Fitting a minibinder to pyrroline-5-carboxylate reductase

How does a small helical protein grip a surface that mixes lysines, exposed backbone and scattered nonpolar patches? Charges need partners, polar groups need hydrogen bonds to replace lost water, and greasy side chains need something to lie against. That is the problem at this site on pyrroline-5-carboxylate reductase from Alteromonadaceae.

The target sequence: MQHRNIAFIGAGNMTRSIISGLVNNAYPAHLITASNPSIGKLSALQADFGINVTQDNKEAVDASDVVVLAVKPQLMEQVCEKLAQQQDLSGKLFVSIAAGITTPRLQQMLGGTLPVVRTMPNTPSALGKGMTGLFADTNIDEVDKQYAADLMGQVGEIAWVEKESMIDGVIAAAGSSPAYFYLFLEAMQTEAERQGFDHATARLMVQQAMLGAAEMVCQHPHLELSELRTQVTSKGGTTAKAIESFQEQGLQQVVANAMQAAVKRAEEMAKQF

The 70-residue starting binder: SVLEDSIKLFLELFEEFKKENGDEPVPIGKFLFEMQEFFKDFFEKLGLEKEKNQFLDFLDDFTDKLDFYI

Predicted starting complex, target first:
């Protein structure tokens, strides 16, 4: 990937995951600066990755051509407005990893129509198994788009969306869905315990089944999900009866309603920022 | 200590703020930022650099425990 001077504003888990990926893939550590109000997270990043650290957001931004906005959404307005008051932000590319804050709103907070790539990563990014949606207006040049994609590619897979409103769909499909999977596994574990398995065995069985199924899906990208399901579903067998029960009880509509609720909540929260 | 008193004061102010404003993310975010800047300036003016960093680490951990993610 192209090597640019890059600042991370906020030193949370996503910042750490991205920096780890960059440095492990030979990105020059001296081109990376992280800022945070507290020192503990910064000391750890410096010790582990050899990057520049500062408690002064202005210092990090001044040193950089690319600025990753990695503070929590509820802090974004205060952080961005202070940066805009302290310095000229022209000529910089901004990459947001924050949920719920639209491009026009970020530009308002930054005091101008600066280049912004909006990203929506998810929590498995901490393991390099994330899914990130990206959006950029058509006036963002291809070099900047590719840089942002390469940056988020350090922590998982990426997908561009053509409309900013589709970021809410990324939230429902990839942002919130780890929790949907945890809830489904919890239900399976509870039923296995009711059938007589102890807690540890029930946990192991359901988590290993999910892990194995996920790997089978990823290793067969040219098979439809229905084909993979059918391959393990013998006619009239135990799996067939379980699948029929899910379908008969309306699993598809339950999932659709849940994902629509997540989109509606994302839209409601965006109005608050 | 000044640090312990500052942490106690912050926690009291946070509870008072919640009583008046509830659990809405944007007002809480603004409050947390204002407290960060106030206590940073307070410790700097007293020359208490170590206590400043300890307080900011505390506040960072406190903020991380307030999960506002969707």

Every structure and effect described here is a computer prediction, untested by experiment. Each mutant changes the binder and is compared with the current lead, initially the starting design.

The first mutant combines I7K, E15D and N53D. Binder I7 and E15 have no steady target contact, while N53, in helix 3, rests against target I39 and hydrogen-bonds to Q55. The combination is predicted to be neutral and is set aside. D53 keeps the packing but drops the hydrogen bond, which may be dispensable or offset by small shifts elsewhere.

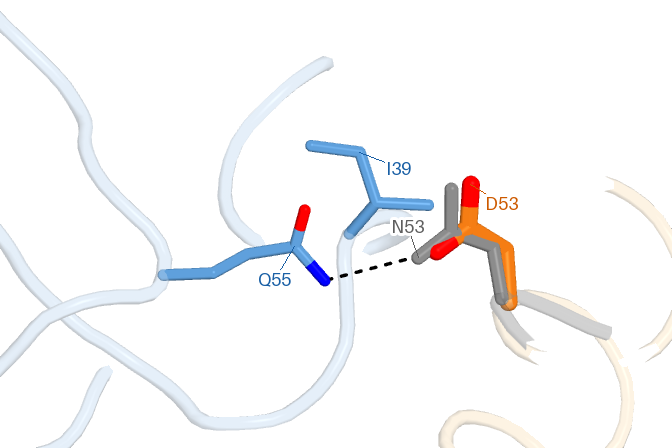
N53D near target I39 and Q55, with the old side chain gray, the new one orange and target residues blue. These views use one predicted model apiece and draw its polar contacts as dashes; the text follows the consensus of the predictions, so the two can differ.

V26L and N53Q each add one carbon. Binder V26, in helix 2, sits against target Q272 and F273, and N53 meets I39 and Q55. The result is a predicted gain, and this becomes the current lead. L26 touches target E77 and F273, while Q53 keeps both of its predecessor's contacts. Binder P25 and K30 also settle against target F273 and Q78. Longer reach may improve the fit, though neither change can be credited alone.

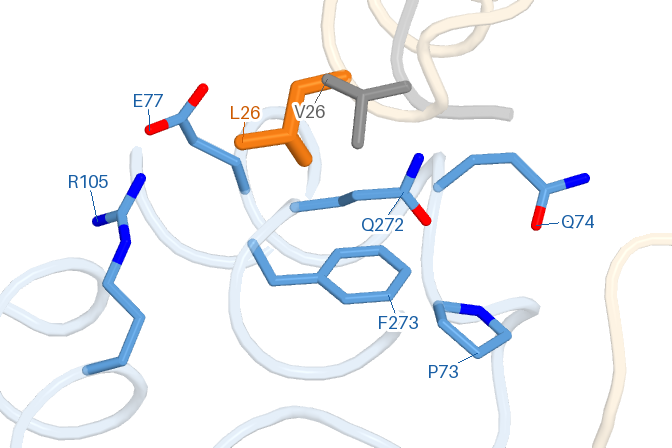
V26L among target residues including E77, Q272 and F273.

L26H replaces the leucine lying on target E77 and F273, and D64F removes a helix 3 salt bridge to target K41. The predicted effect is strongly negative. No reliable binding arrangement emerges, so any explanation is tentative: histidine is more polar than leucine, and phenylalanine cannot balance a lysine's charge.

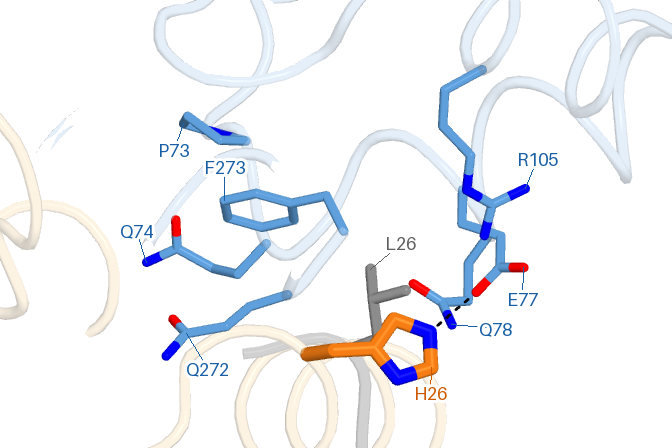
L26H with target residues including E77, Q272 and F273.

D60T, D64W and Y69I come together. Binder D60 hydrogen-bonds to target N36 and S38, and both aspartates pair with K41. Y69, in the binder's tail, lies across target A99, G100, M269 and F273. A large predicted loss follows, again without a trustworthy placement. Stripping K41 of both acidic partners is a plausible cause.

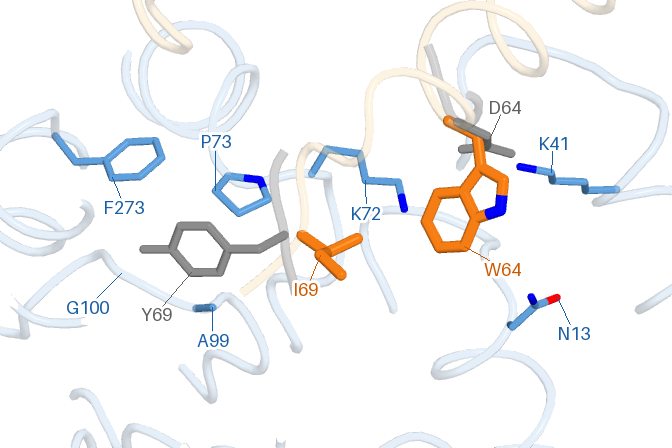
Y69I and D64W, laid onto the earlier design's pose, near target K41, K72, A99 and F273.

D57E lengthens a helix 3 acid that hydrogen-bonds to target S38 and the G40 backbone, while Y69P replaces the tyrosine spanning target A99, G100, M269 and F273. The pair is predicted to be beneficial and is carried forward. E57 lies against target S38 and bonds to the backbone of both I39 and G40. P69 retains only M269, and binder I70 picks up target I171. Glutamate probably reaches the backbone NH groups more comfortably, although proline could also contribute by stiffening the tail.

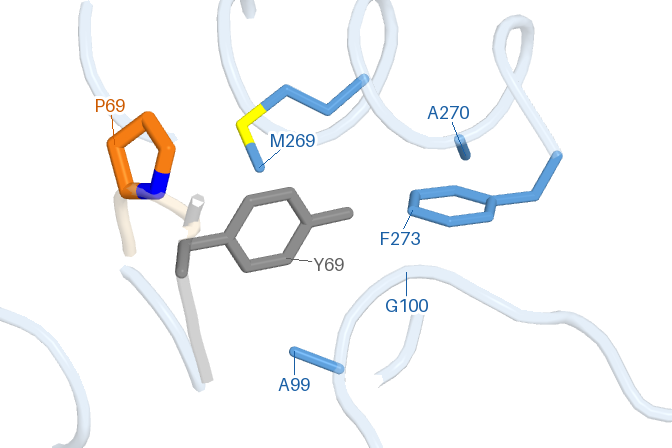
Y69P beside target A99, G100, M269 and F273.

Another mutant carries I7K, K40S and F68L. Binder I7 has no lasting target contact, K40 sits near the like charge of target K82, and F68, in the tail, touches target P73 and Q74. The changes are expected to help, and all three enter the current lead. None of the new residues holds a steady contact, and the tail lets go of target M269 and I171, but binder F33 adds packing on target V79. Relief of lysine repulsion is a reasonable guess at the cause.

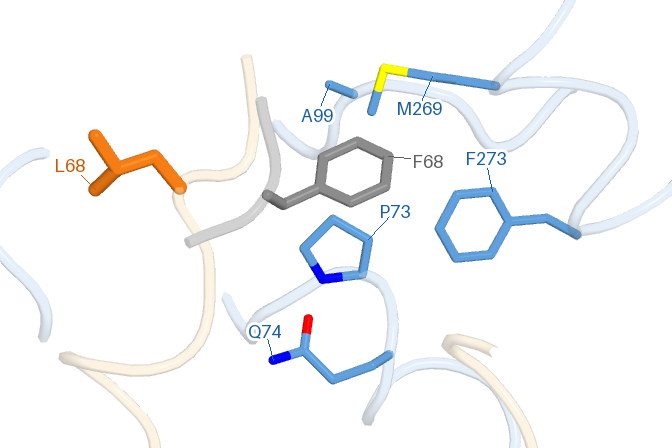
F68L near target P73, Q74 and F273.

E37Y replaces the helix 2 glutamate paired with target K82, and I70V shortens the terminal residue, which now has no stable partner. The predicted effect is negative. Y37 leans on target K82 and V70 finds A99 and M269, but this packing apparently does not repay the lost salt bridge.

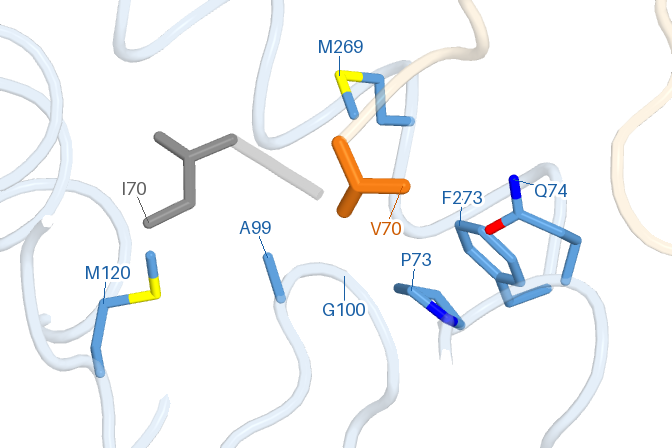
I70V with target residues including A99, M269 and F273.

E24D and L32Y alter two marginal contacts: the binder's loop residue E24 grazes target Q272, and L32, in helix 2, brushes target L75. Together they give a predicted loss. D24 makes no steady contact. Y32 does pack against target L75, but binder F33 loses V79 and D60 loses its bond to N36, suggesting that the larger ring disturbs its neighbors' fit.

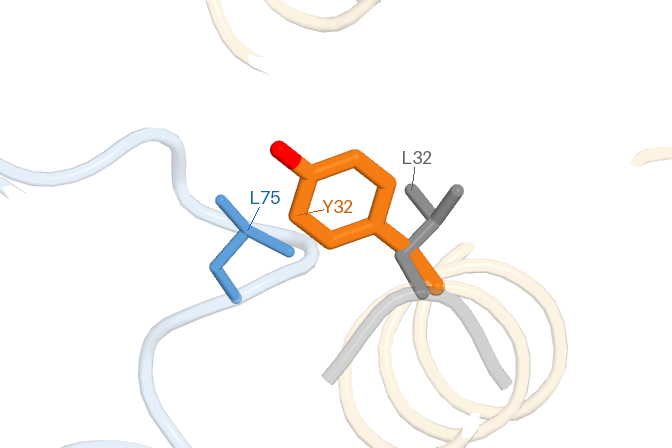
L32Y next to target L75.

E24I changes the same loop residue at the edge of target Q272, while E57D shortens the acid holding the target's I39 and G40 backbone. This is expected to hurt badly. I24 finds no regular partner. D57 hydrogen-bonds to target S38 and G40 but misses the I39 backbone, so reduced reach is a likely contributor.

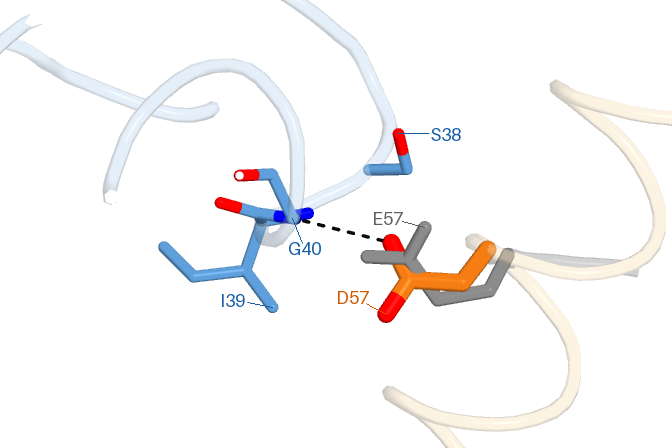
E57D beside target S38, I39 and G40.

P25S, L56T and T63E span helices 2 and 3. Binder P25 rests on target Q272 and F273, L56 covers P37 and S38, and T63 only skims K72, Q74 and L75. The mutant is predicted to be strongly deleterious. S25 moves to target Q74, T56 keeps its partners, and E63 gains packing and a backbone hydrogen bond with K72. Meanwhile binder L26, F33 and D60 each lose a contact. Making two nonpolar residues polar may cost more than the new bond returns.

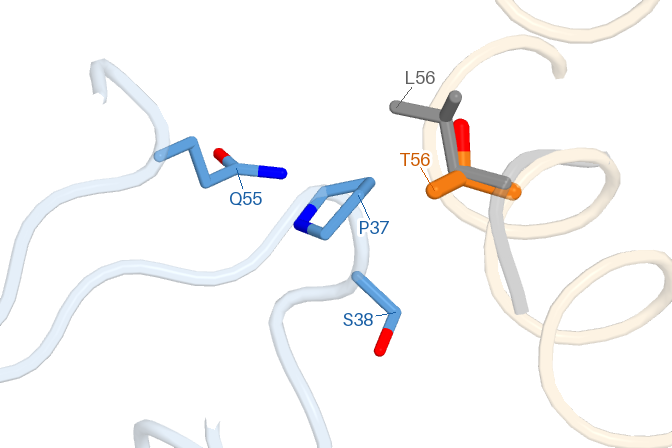
L56T near target P37, S38 and Q55.

K30S trims a helix 2 lysine lying against target Q78, and I70V again shortens the unengaged terminus. A predicted loss results. S30 still touches target Q78, V70 just grazes A99, and binder D64 adds a salt bridge to target K72. These contacts do not explain the decline, though I70V has now appeared in two unfavorable pairs.

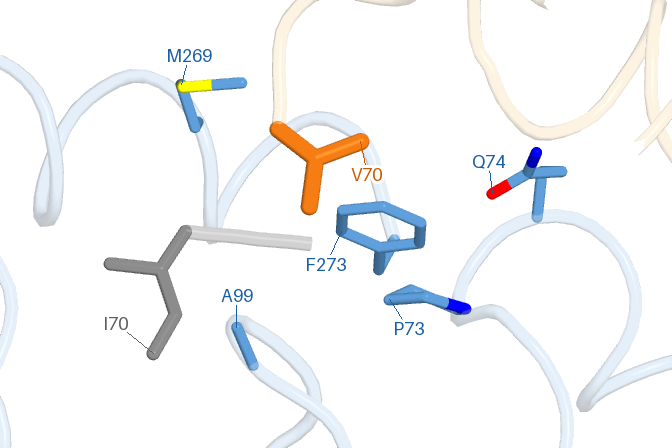
I70V near target A99, M269 and F273, with the old binder laid onto the new pose.

E37R reverses the charge paired with target K82, and L56Y enlarges the leucine over target P37 and S38. The predicted effect is sharply negative. Y56 keeps the same partners, whereas R37 has no steady contact. Replacing attraction to a lysine with likely repulsion is the simplest reading, although tyrosine's bulk may matter too.

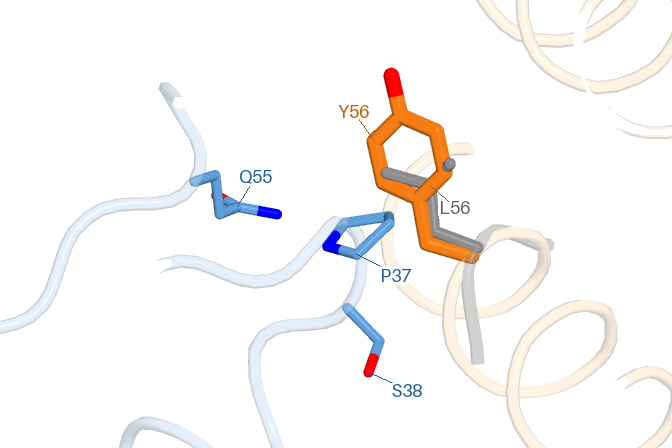
L56Y against target P37, S38 and Q55.

E57R and D60S replace the acids that engage target I39 and G40, and N36, S38 and K41, respectively. The predicted loss is large. R57 only brushes target S38, and S60 scarcely reaches S38 and K41. Their hydrogen bonds and salt bridge are gone, probably because arginine cannot accept bonds from backbone NH groups and serine is short and uncharged.

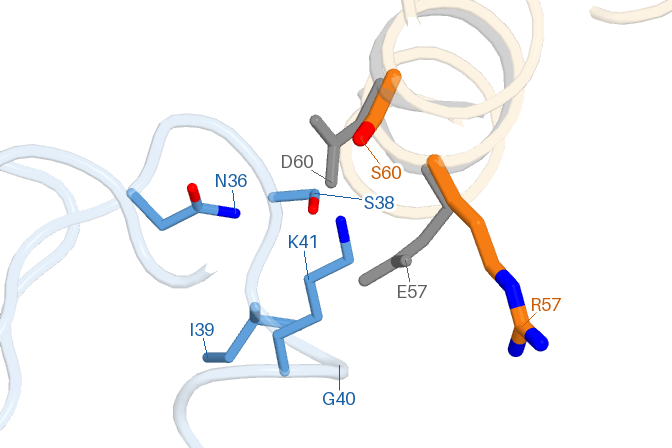
D60S and E57R with target N36, S38, I39, G40 and K41.

L32F enlarges the residue grazing target L75, and E57D again shortens the acid on the target's I39 and G40 backbone. The pair is predicted to be highly deleterious. F32 adds no real packing, binder F33 loses target V79, and D57 once more misses the I39 backbone. Two large losses with different companions point toward E57D, without isolating it.

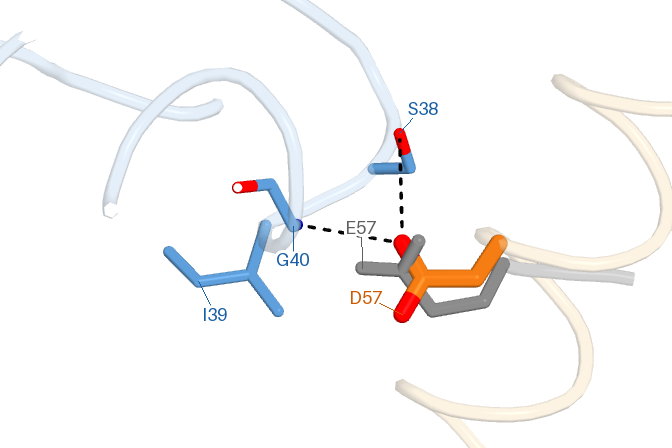
E57D facing target S38, I39 and G40.

G29S and Q36R both fall in helix 2, where G29 lightly meets target Q74, L75 and Q78, and Q36 lies on target P37. They are expected to hurt severely. No dependable complex is predicted. Serine might crowd a close approach that glycine allows, or arginine might bring unwelcome charge to a lysine-rich surface.

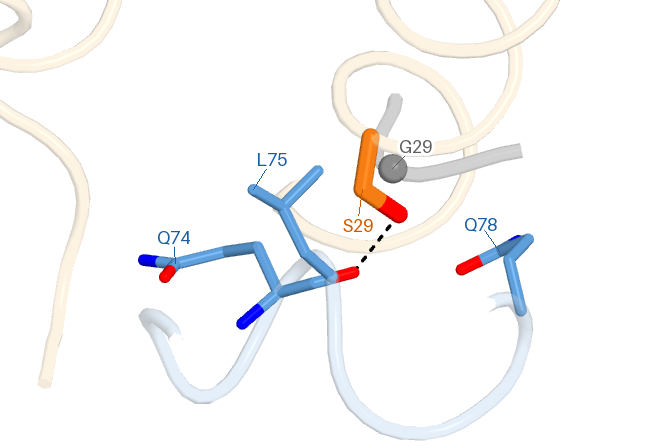
G29S near target Q74, L75 and Q78.

The best design overall carries I7K, V26L, K40S, N53Q, D57E, F68L and Y69P. It shows a large predicted gain over the start, with a confidently modelled interface.

Its sequence: SVLEDSKKLFLELFEEFKKENGDEPLPIGKFLFEMQEFFSDFFEKLGLEKEKQQFLEFLDDFTDKLDLPI

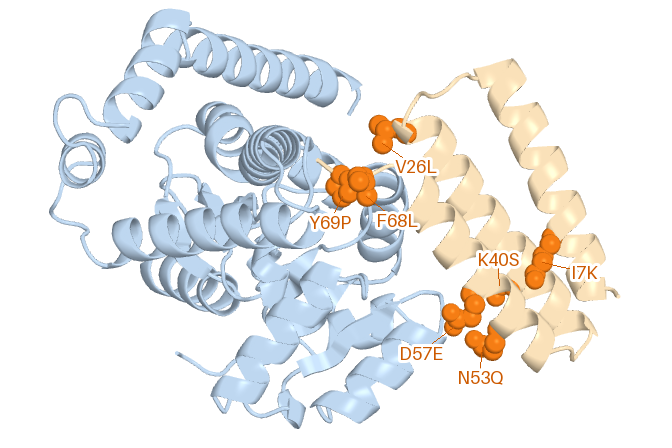
The final complex, with the target pale blue, the binder pale orange and changed side chains as orange spheres.

The predictions favor an acidic face on binder helix 3: glutamate at 57 to reach the target's I39 and G40 backbone, D60 for N36, S38 and K41, and D64 as a second partner for K41. Alongside, binder L56 covers target P37 and S38, and Q53 bonds to Q55.

On helix 2, they favor an acid at 37 for target K82, with a small neutral residue at 40. Binder P25 and L26 supply nonpolar cover for target F273, F33 lies across Q78, V79 and K82, and K30 and Q36 rest on Q78 and P37. The tail needs no steady contact.

Since changes always came in groups, the cautions are inferences too. The predictions argue against removing or reversing the interface acids, shortening E57, placing aromatic rings at 32, making positions 25, 26 or 56 polar, and replacing G29 and Q36 with larger residues.